Edits to a minibinder designed against a PTS EIIB type-2 domain

The starting design is a 94-residue minibinder that lays a five-stranded β-sheet against its target, a PTS EIIB type-2 domain-containing protein from Eubacteriales. All structures and effects on binding described here are inferred by computation, and none has been measured.

Target sequence: MKRVIIACGSGIATSTIICNGVEKLLEEHGIAHQIVQCSLSEVASQTDNADLIVSSMPIGQDFGIPKVVGMAFLTGIGMEKVKEDILKALA

Starting binder sequence: SNYEVILLAKEVFEYEGKNVTIMEFQIAKNLYAIVIAEEGYPPLIKFLIIENGKIVKEKIYPEKKPLSEEEAIEKLKEKVDNSKELQEVLKKYQ

Binder Glu24, on strand 2, hydrogen-bonds to the backbone of target Ile12, Ala13 and Thr14, the first turn of a helix that follows the Cys8–Gly11 loop. On strand 1, binder Ala9 rests against Ser10 of that loop, while Phe13 and Tyr15 cover a nonpolar patch formed by target Met57, Pro58, Val69 and Met71. Aliphatic side chains on strands 2 to 5 meet target Ala13, Ile17, Met71, Leu74 and Thr75. Every edit is made in the binder, and each mutant is compared with the working design, meaning the best one so far.

1. Ala9Ser/Glu24Arg/Ile55Val. Before these edits, Ala9 touches target Ser10, Glu24 binds the start of the target helix, and Ile55 on strand 5 lies against target Ile17. The modelled interface deteriorates, and the starting design is kept. Ser9 hydrogen-bonds to target Ser10, and Val55 moves to target Thr16 and Asn20. Arg24 bonds to target Ser10 and Thr14 but lacks the bonds to the helix backbone. Exposed amide groups at the start of a helix suit a negative charge, so the charge reversal is a plausible cause, though it is not tested alone.

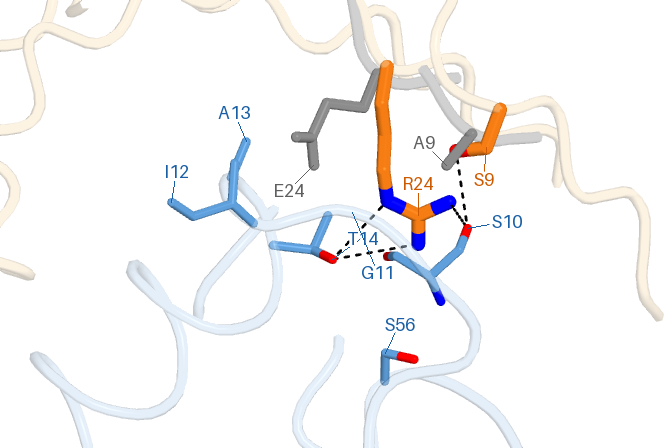
Glu24Arg and Ala9Ser near target Ser10 to Thr14 and Ser56, with old side chains in gray, new ones in orange and target residues in blue. Each close-up shows one of several predicted models, with close polar atoms joined by dashes; only those that persist from model to model count as bonds in the text.

2. Lys18Arg. Lys18, on strand 2, has no lasting contact with the target. The edit leaves the modelled interface essentially unchanged and is not kept. Arg18 makes no steady contact either, as might be expected when one long, positive side chain replaces another outside the contact surface.

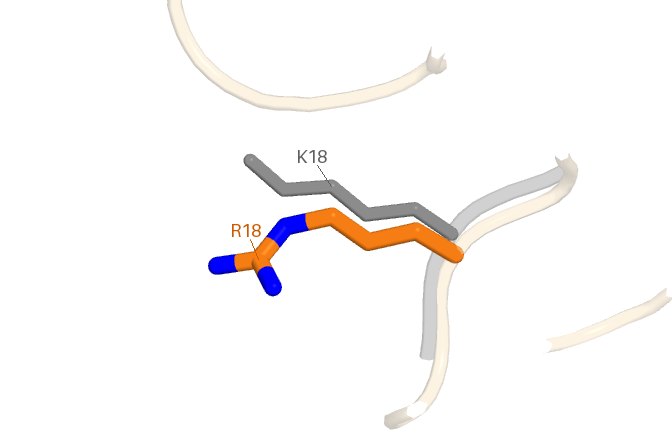
Lys18Arg, with no target residue near enough to be drawn.

3. Tyr15Leu. The tyrosine ring on strand 1 lies over target Pro58, Val69 and Met71. With leucine in its place the modelled interface deteriorates sharply, and the edit is dropped. The mutant cannot be placed on the target with confidence, so no new contacts can be described. A smaller, branched side chain may cover this patch too poorly in the context of the starting sequence.

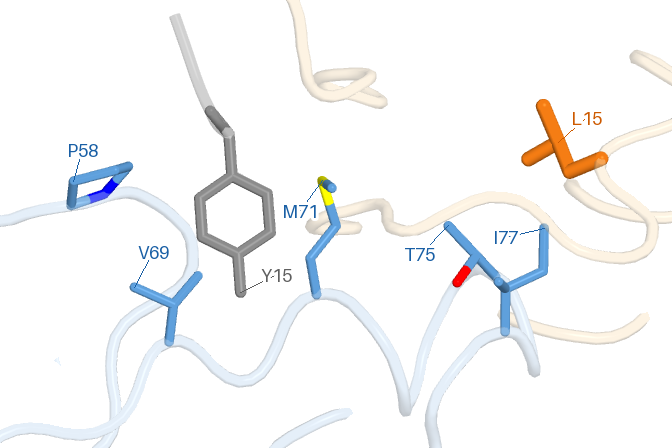
Tyr15Leu, with the mutant laid onto the earlier design's pose beside target Pro58, Val69, Met71, Thr75 and Ile77.

4. Phe13Lys. Phe13 sits on the same strand, against target Met57, Pro58 and Met71. The modelled interface is about as good as before, and phenylalanine stays. Lys13 retains only the contact with target Met57. Elsewhere, binder Tyr32, Tyr41 and Leu48 pick up target Ile12, Ile77 and Ile17, respectively, while several other contacts lapse. These gains, together with the nonpolar stem of lysine, may offset the loss of the ring.

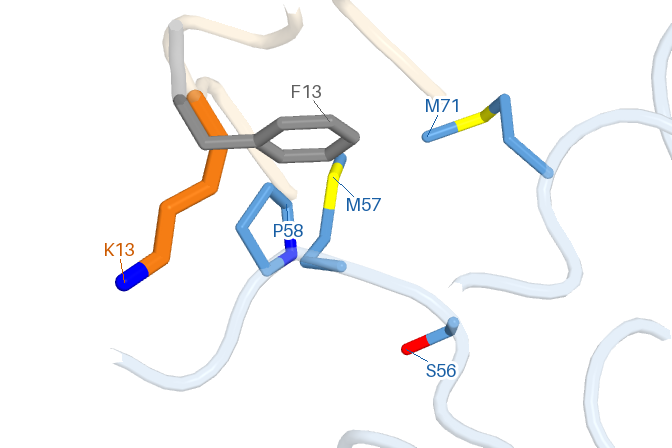
Phe13Lys beside target Ser56, Met57, Pro58 and Met71.

5. Glu11Arg. Glu11, also on strand 1, only grazes target Gly9, Ser10 and Met57. Reversing its charge has no appreciable effect on the modelled interface, so the working design stands. Arg11 lies against target Gly9 and Met57, but this added packing brings no predicted benefit. The site appears to have little charge preference in this design.

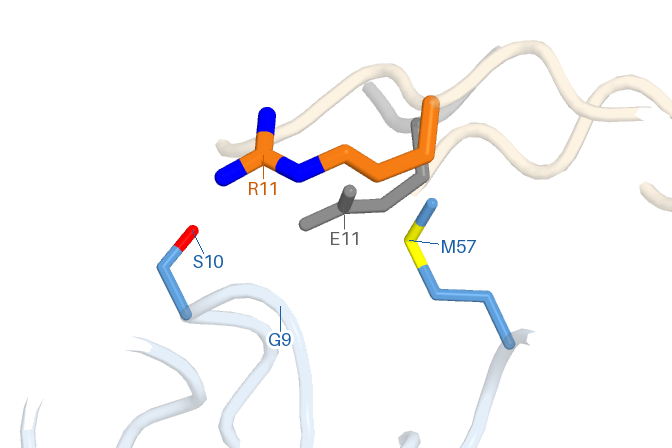
Glu11Arg beside target Gly9, Ser10 and Met57.

6. Tyr15Phe/Ala37Gln/Leu76Ile. Tyr15 covers target Pro58, Val69 and Met71, whereas Ala37 on strand 3 and Leu76 in the binder's helix have no steady partner on the target. The modelled interface improves, and this mutant becomes the working design. Phe15 touches the same residues as the tyrosine, and neither Gln37 nor Ile76 engages the target. Removing a hydroxyl could suit the nonpolar patch, or the other edits could act through the binder's fold. The contacts do not explain the gain, and no single edit can be credited.

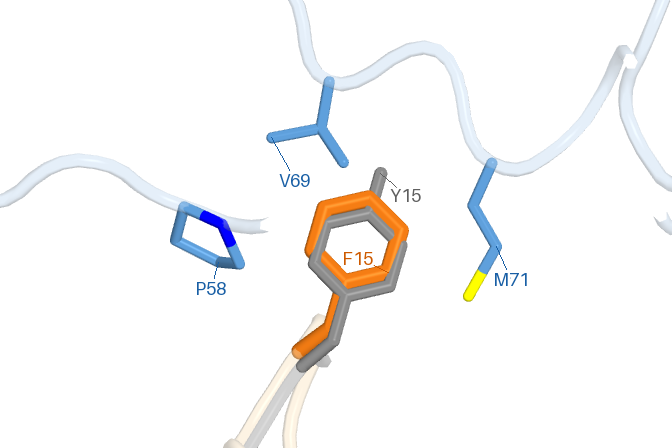
Tyr15Phe beside target Pro58, Val69 and Met71.

7. Glu24Phe. The glutamate hydrogen-bonds to the backbone of target Ile12, Ala13 and Thr14, and to the Thr14 side chain. A large deterioration of the modelled interface follows, and the edit is discarded. Phe24 rests on target Ala13 and Thr14 without forming any of these bonds, and binder Ile34 loses target Ala13. The ring probably covers polar groups that it cannot satisfy, which points to a need for a hydrogen-bond acceptor here.

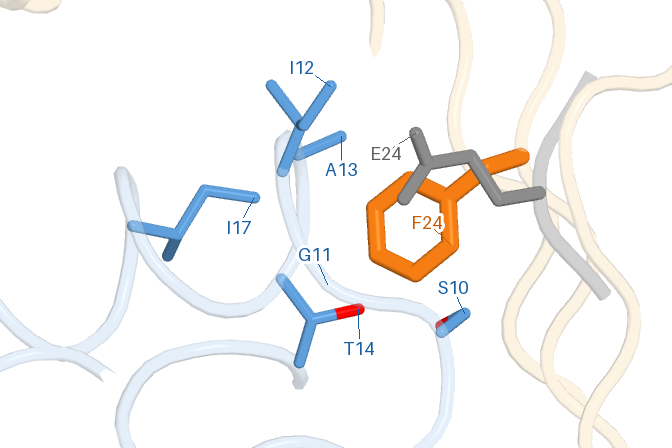
Glu24Phe beside target Ser10 to Thr14 and Ile17.

8. Phe13Trp. In the working design, Phe13 contacts target Met57, Pro58 and Met71. Enlarging the ring makes the modelled interface deteriorate, so phenylalanine is retained. Trp13 still touches target Met71 but otherwise meets Ala72, Thr75 and Ile77, and binder Ala9 leaves target Ser10. The rigid indole may be too bulky for the original site and so favor a shifted arrangement, a problem the flexible lysine would not have.

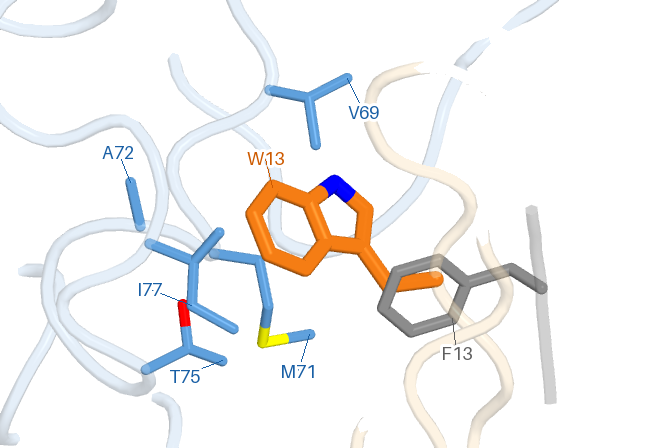
Phe13Trp, with the old binder laid onto the new pose beside target Val69, Met71, Ala72, Thr75 and Ile77.

9. Glu11Phe. Glu11 now lies against target Met57. The modelled interface holds roughly level, and the edit is not adopted. Phe11 touches target Gly9 instead, binder Tyr32 gains target Ile12, and Ala9 loses target Ser10. As with arginine, contacts are exchanged for no net gain, suggesting that extra bulk achieves little here.

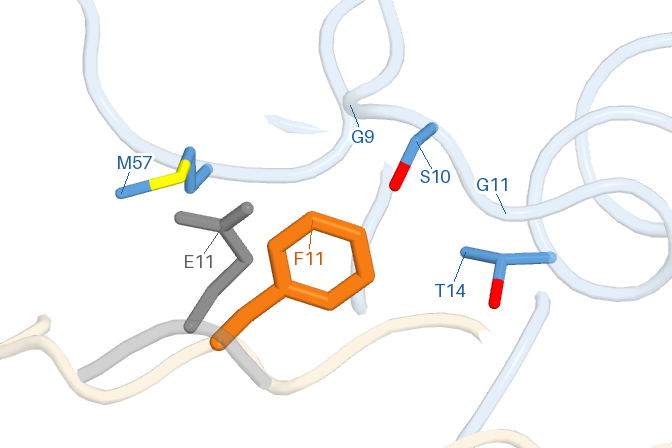
Glu11Phe beside target Gly9, Ser10, Gly11, Thr14 and Met57.

10. Ala9Arg. The alanine methyl group touches target Ser10. Little changes in the quality of the modelled interface, and alanine remains. Arg9 extends along target Gly9, Ser10 and Gly11, and binder Tyr32 again meets target Ile12. There seems to be room for a long, flexible side chain, but this glycine-rich loop offers it little nonpolar surface and no opposite charge.

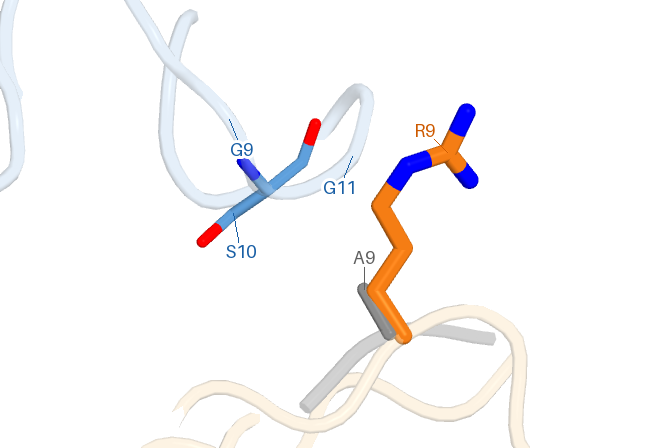
Ala9Arg beside target Gly9, Ser10 and Gly11.

11. Ala9Gly/Glu11Val/Phe15Leu. These strand 1 positions touch target Ser10, Met57 and the Pro58/Val69/Met71 patch, respectively. The modelled interface comes out much the same, and none of the edits is carried forward. Gly9 forms a backbone-to-backbone hydrogen bond with target Ser10, and Val11 contacts target Gly9, Ser10 and Met57. Leu15 keeps target Val69 and Met71 but loses Pro58. The contrast with mutant 3 shows that leucine can be tolerated at position 15, perhaps because the neighboring edits or those from mutant 6 compensate.

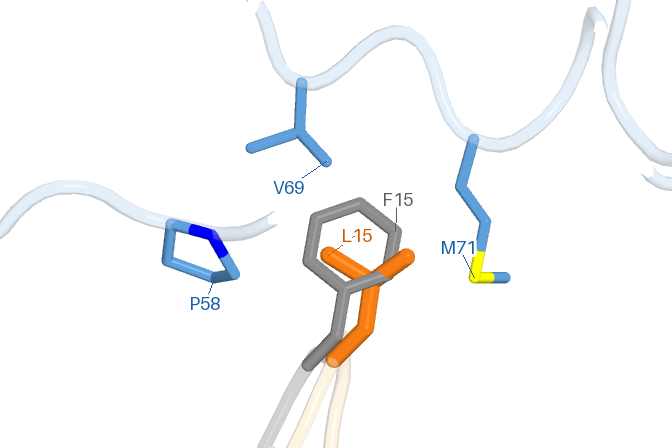
Phe15Leu beside target Pro58, Val69 and Met71.

12. Glu24Asp. Glu24 lies against target Gly11, Ile12 and Ala13 while hydrogen-bonding to the first turn of the helix. On shortening it by one methylene, the modelled interface improves, and the mutant becomes the working design. Asp24 preserves the bonds to the backbone of target Ile12, Ala13 and Thr14 and to the Thr14 side chain. Binder Glu11 now hydrogen-bonds to the target Gly9 backbone and to Ser56, and binder Leu8 reaches target Ile12, although Tyr32 and Ile50 lose target Ala13. The shorter acid probably lets strand 1 settle closer to the target loop, and it has less flexibility to give up on binding.

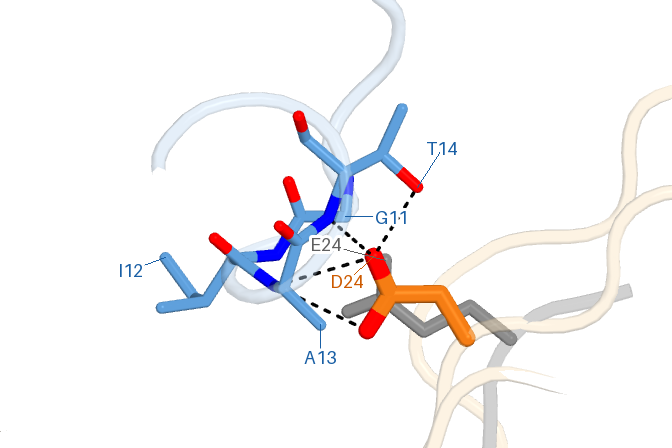
Glu24Asp beside target Gly11, Ile12, Ala13 and Thr14.

13. Phe13Val/Leu48Ala/Ile50Leu. Phe13 covers target Met57, Pro58 and Met71; on strand 4, Leu48 meets target Ala13 and Ile17, and Ile50 meets target Thr16. The modelled interface deteriorates severely, and the mutant is set aside. Val13 reaches only target Met57, Ala48 makes no steady contact, and Leu50 stays on target Thr16. Binder Glu11 also loses its bonds to target Gly9 and Ser56. Since lysine at position 13 was tolerated with similarly reduced contact, the loss of Leu48, or the thinning of both patches at once, may be responsible.

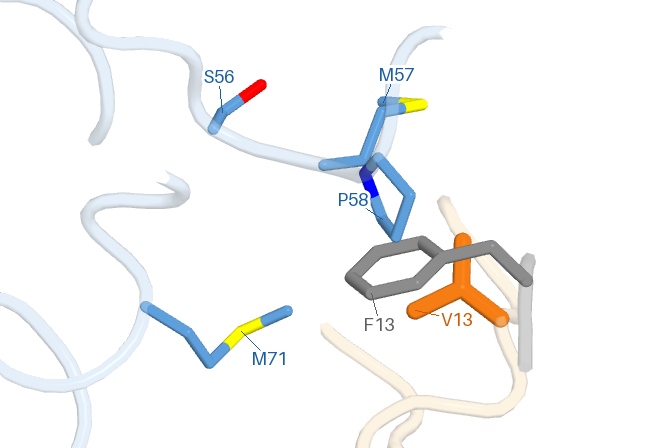
Phe13Val beside target Ser56, Met57, Pro58 and Met71.

14. Ile22Pro/Asp24Glu/Ile34Val. Ile22 on strand 2 touches target Leu74, Asp24 caps the target helix, and Ile34 on strand 3 contacts target Thr14, Ile17 and Leu74. Together the edits cause the modelled interface to deteriorate, and they are not kept. Pro22 loses steady contact, and Val34 only brushes the helix. Glu24 still caps it, but the contacts that binder Leu8 and Glu11 gained with aspartate disappear. This reversal agrees with mutant 12, though reduced packing and a proline within a β-strand could also contribute.

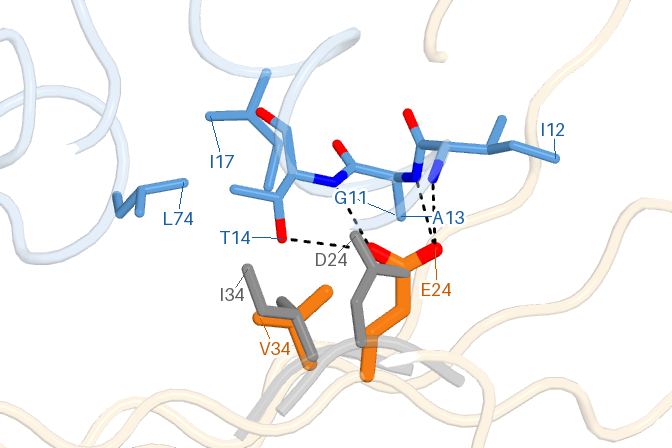
Asp24Glu and Ile34Val beside target Gly11 to Thr14, Ile17 and Leu74.

15. Ala9Thr/Glu11Arg/Tyr41Pro. Ala9 touches target Ser10, Glu11 bonds to target Gly9 and Ser56 while resting on Met57, and Tyr41, in a binder loop, meets target Ile77. The modelled interface deteriorates greatly, leaving the working design as it was. Thr9 adds a bond to the target Gly11 backbone, Arg11 keeps the bond to Gly9 but not to Ser56, and Pro41 no longer engages the target. Binder Asp24 also loses its bond to the target Ile12 backbone. Arginine alone was neutral in mutant 5, before Glu11 had these bonds. A disturbed network around the target loop and the loss of Tyr41 are both plausible causes.

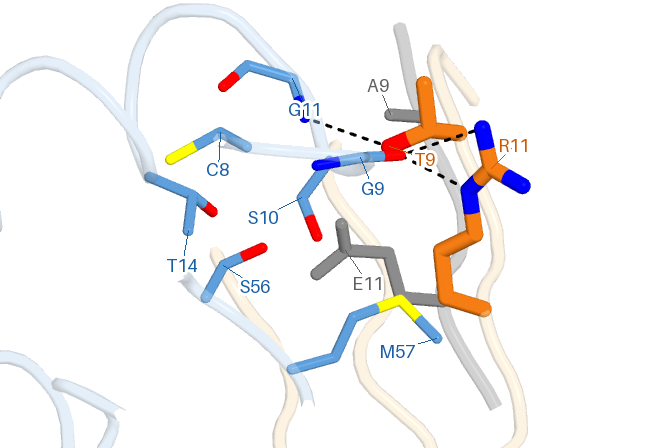
Glu11Arg and Ala9Thr beside target Cys8 to Gly11, Thr14, Ser56 and Met57.

16. Phe13His/Glu38Ala/Lys46Leu. Phe13 spans target Met57, Pro58 and Met71, Glu38 on strand 3 skims target Met71, Thr75 and Ile77, and Lys46 on strand 4 bonds to the target Leu74 backbone. Here the modelled interface deteriorates, and the edits are dropped. His13 touches only target Met71, Ala38 just grazes target Ile77, and Leu46 has no steady partner. Binder Phe15 and Ile34 also lose target Pro58 and Leu74, respectively. Looser packing and the missing lysine bond may both matter, but their effects cannot be separated.

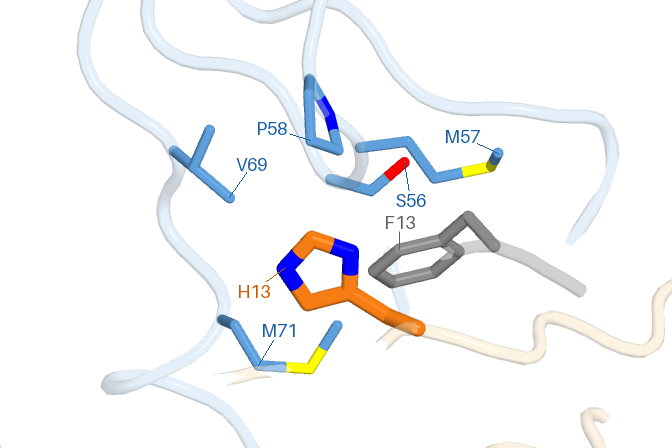
Phe13His beside target Ser56, Met57, Pro58, Val69 and Met71.

17. Ala9Leu/Tyr41Leu/Lys46Leu. The original residues contact target Ser10, Ile77 and the Leu74 backbone, respectively. The modelled interface deteriorates by a wide margin, and the working design is retained. No reliable placement emerges for this mutant, so contacts cannot explain the result. Position 9 has accepted the larger arginine, which argues against size alone. Replacements of Tyr41 and Lys46 both recur from earlier unfavorable mutants, but neither is tested singly.

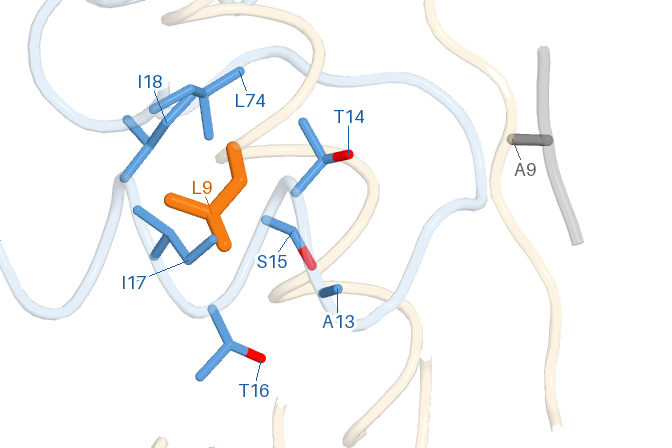
Ala9Leu, with the mutant laid onto the earlier design's pose and target Ala13 to Ile18 and Leu74 drawn.

The best design overall is mutant 12, which carries Tyr15Phe/Glu24Asp/Ala37Gln/Leu76Ile. Its modelled interface is much improved over the starting design and is predicted with confidence.

Final binder sequence: SNYEVILLAKEVFEFEGKNVTIMDFQIAKNLYAIVIQEEGYPPLIKFLIIENGKIVKEKIYPEKKPLSEEEAIEKIKEKVDNSKELQEVLKKYQ

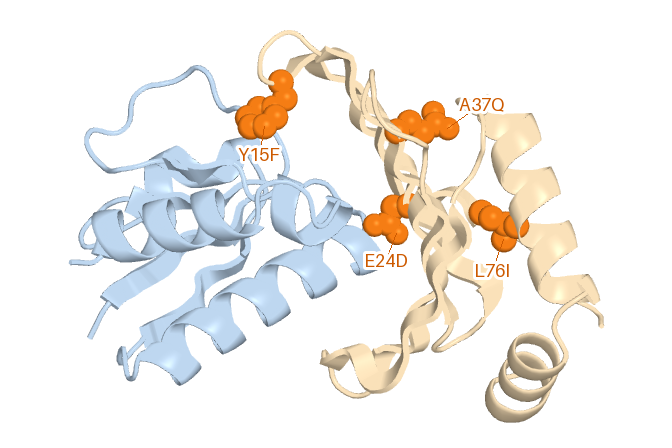
The final complex, with the target in pale blue, the binder in pale orange and side chains that differ from the start as orange spheres.

Against this target, the predictions most clearly favor a short acid at binder position 24, accepting hydrogen bonds from the helix start at target Ile12 to Thr14. Aspartate outperforms glutamate, phenylalanine is strongly disfavored, and arginine appears only in an unfavorable mutant. With aspartate in place, binder Glu11 bonds to target Gly9 and Ser56. Added bulk at position 9 or 11 brings no predicted gain.

The predictions also favor nonpolar cover for target Met57, Pro58, Val69 and Met71, supplied by binder Phe13 and Phe15. Position 13 tolerates lysine but fares worse with tryptophan, and leucine at position 15 is a risk that depends on context. Binder Ile22, Ile34, Ile36, Leu48, Ile50 and Ile55 provide aliphatic packing across the target helix and Leu74. At the margins, binder Tyr41 meets target Ile77, Lys46 bonds to the Leu74 backbone, the backbone of Gly53 and Ile55 bonds to target Asn20, and Lys54 pairs with target Glu23. On the weaker evidence of combined edits, the predictions favor keeping Tyr41 and Lys46, preserving the size of the central aliphatic side chains, and avoiding proline at positions 22 and 41.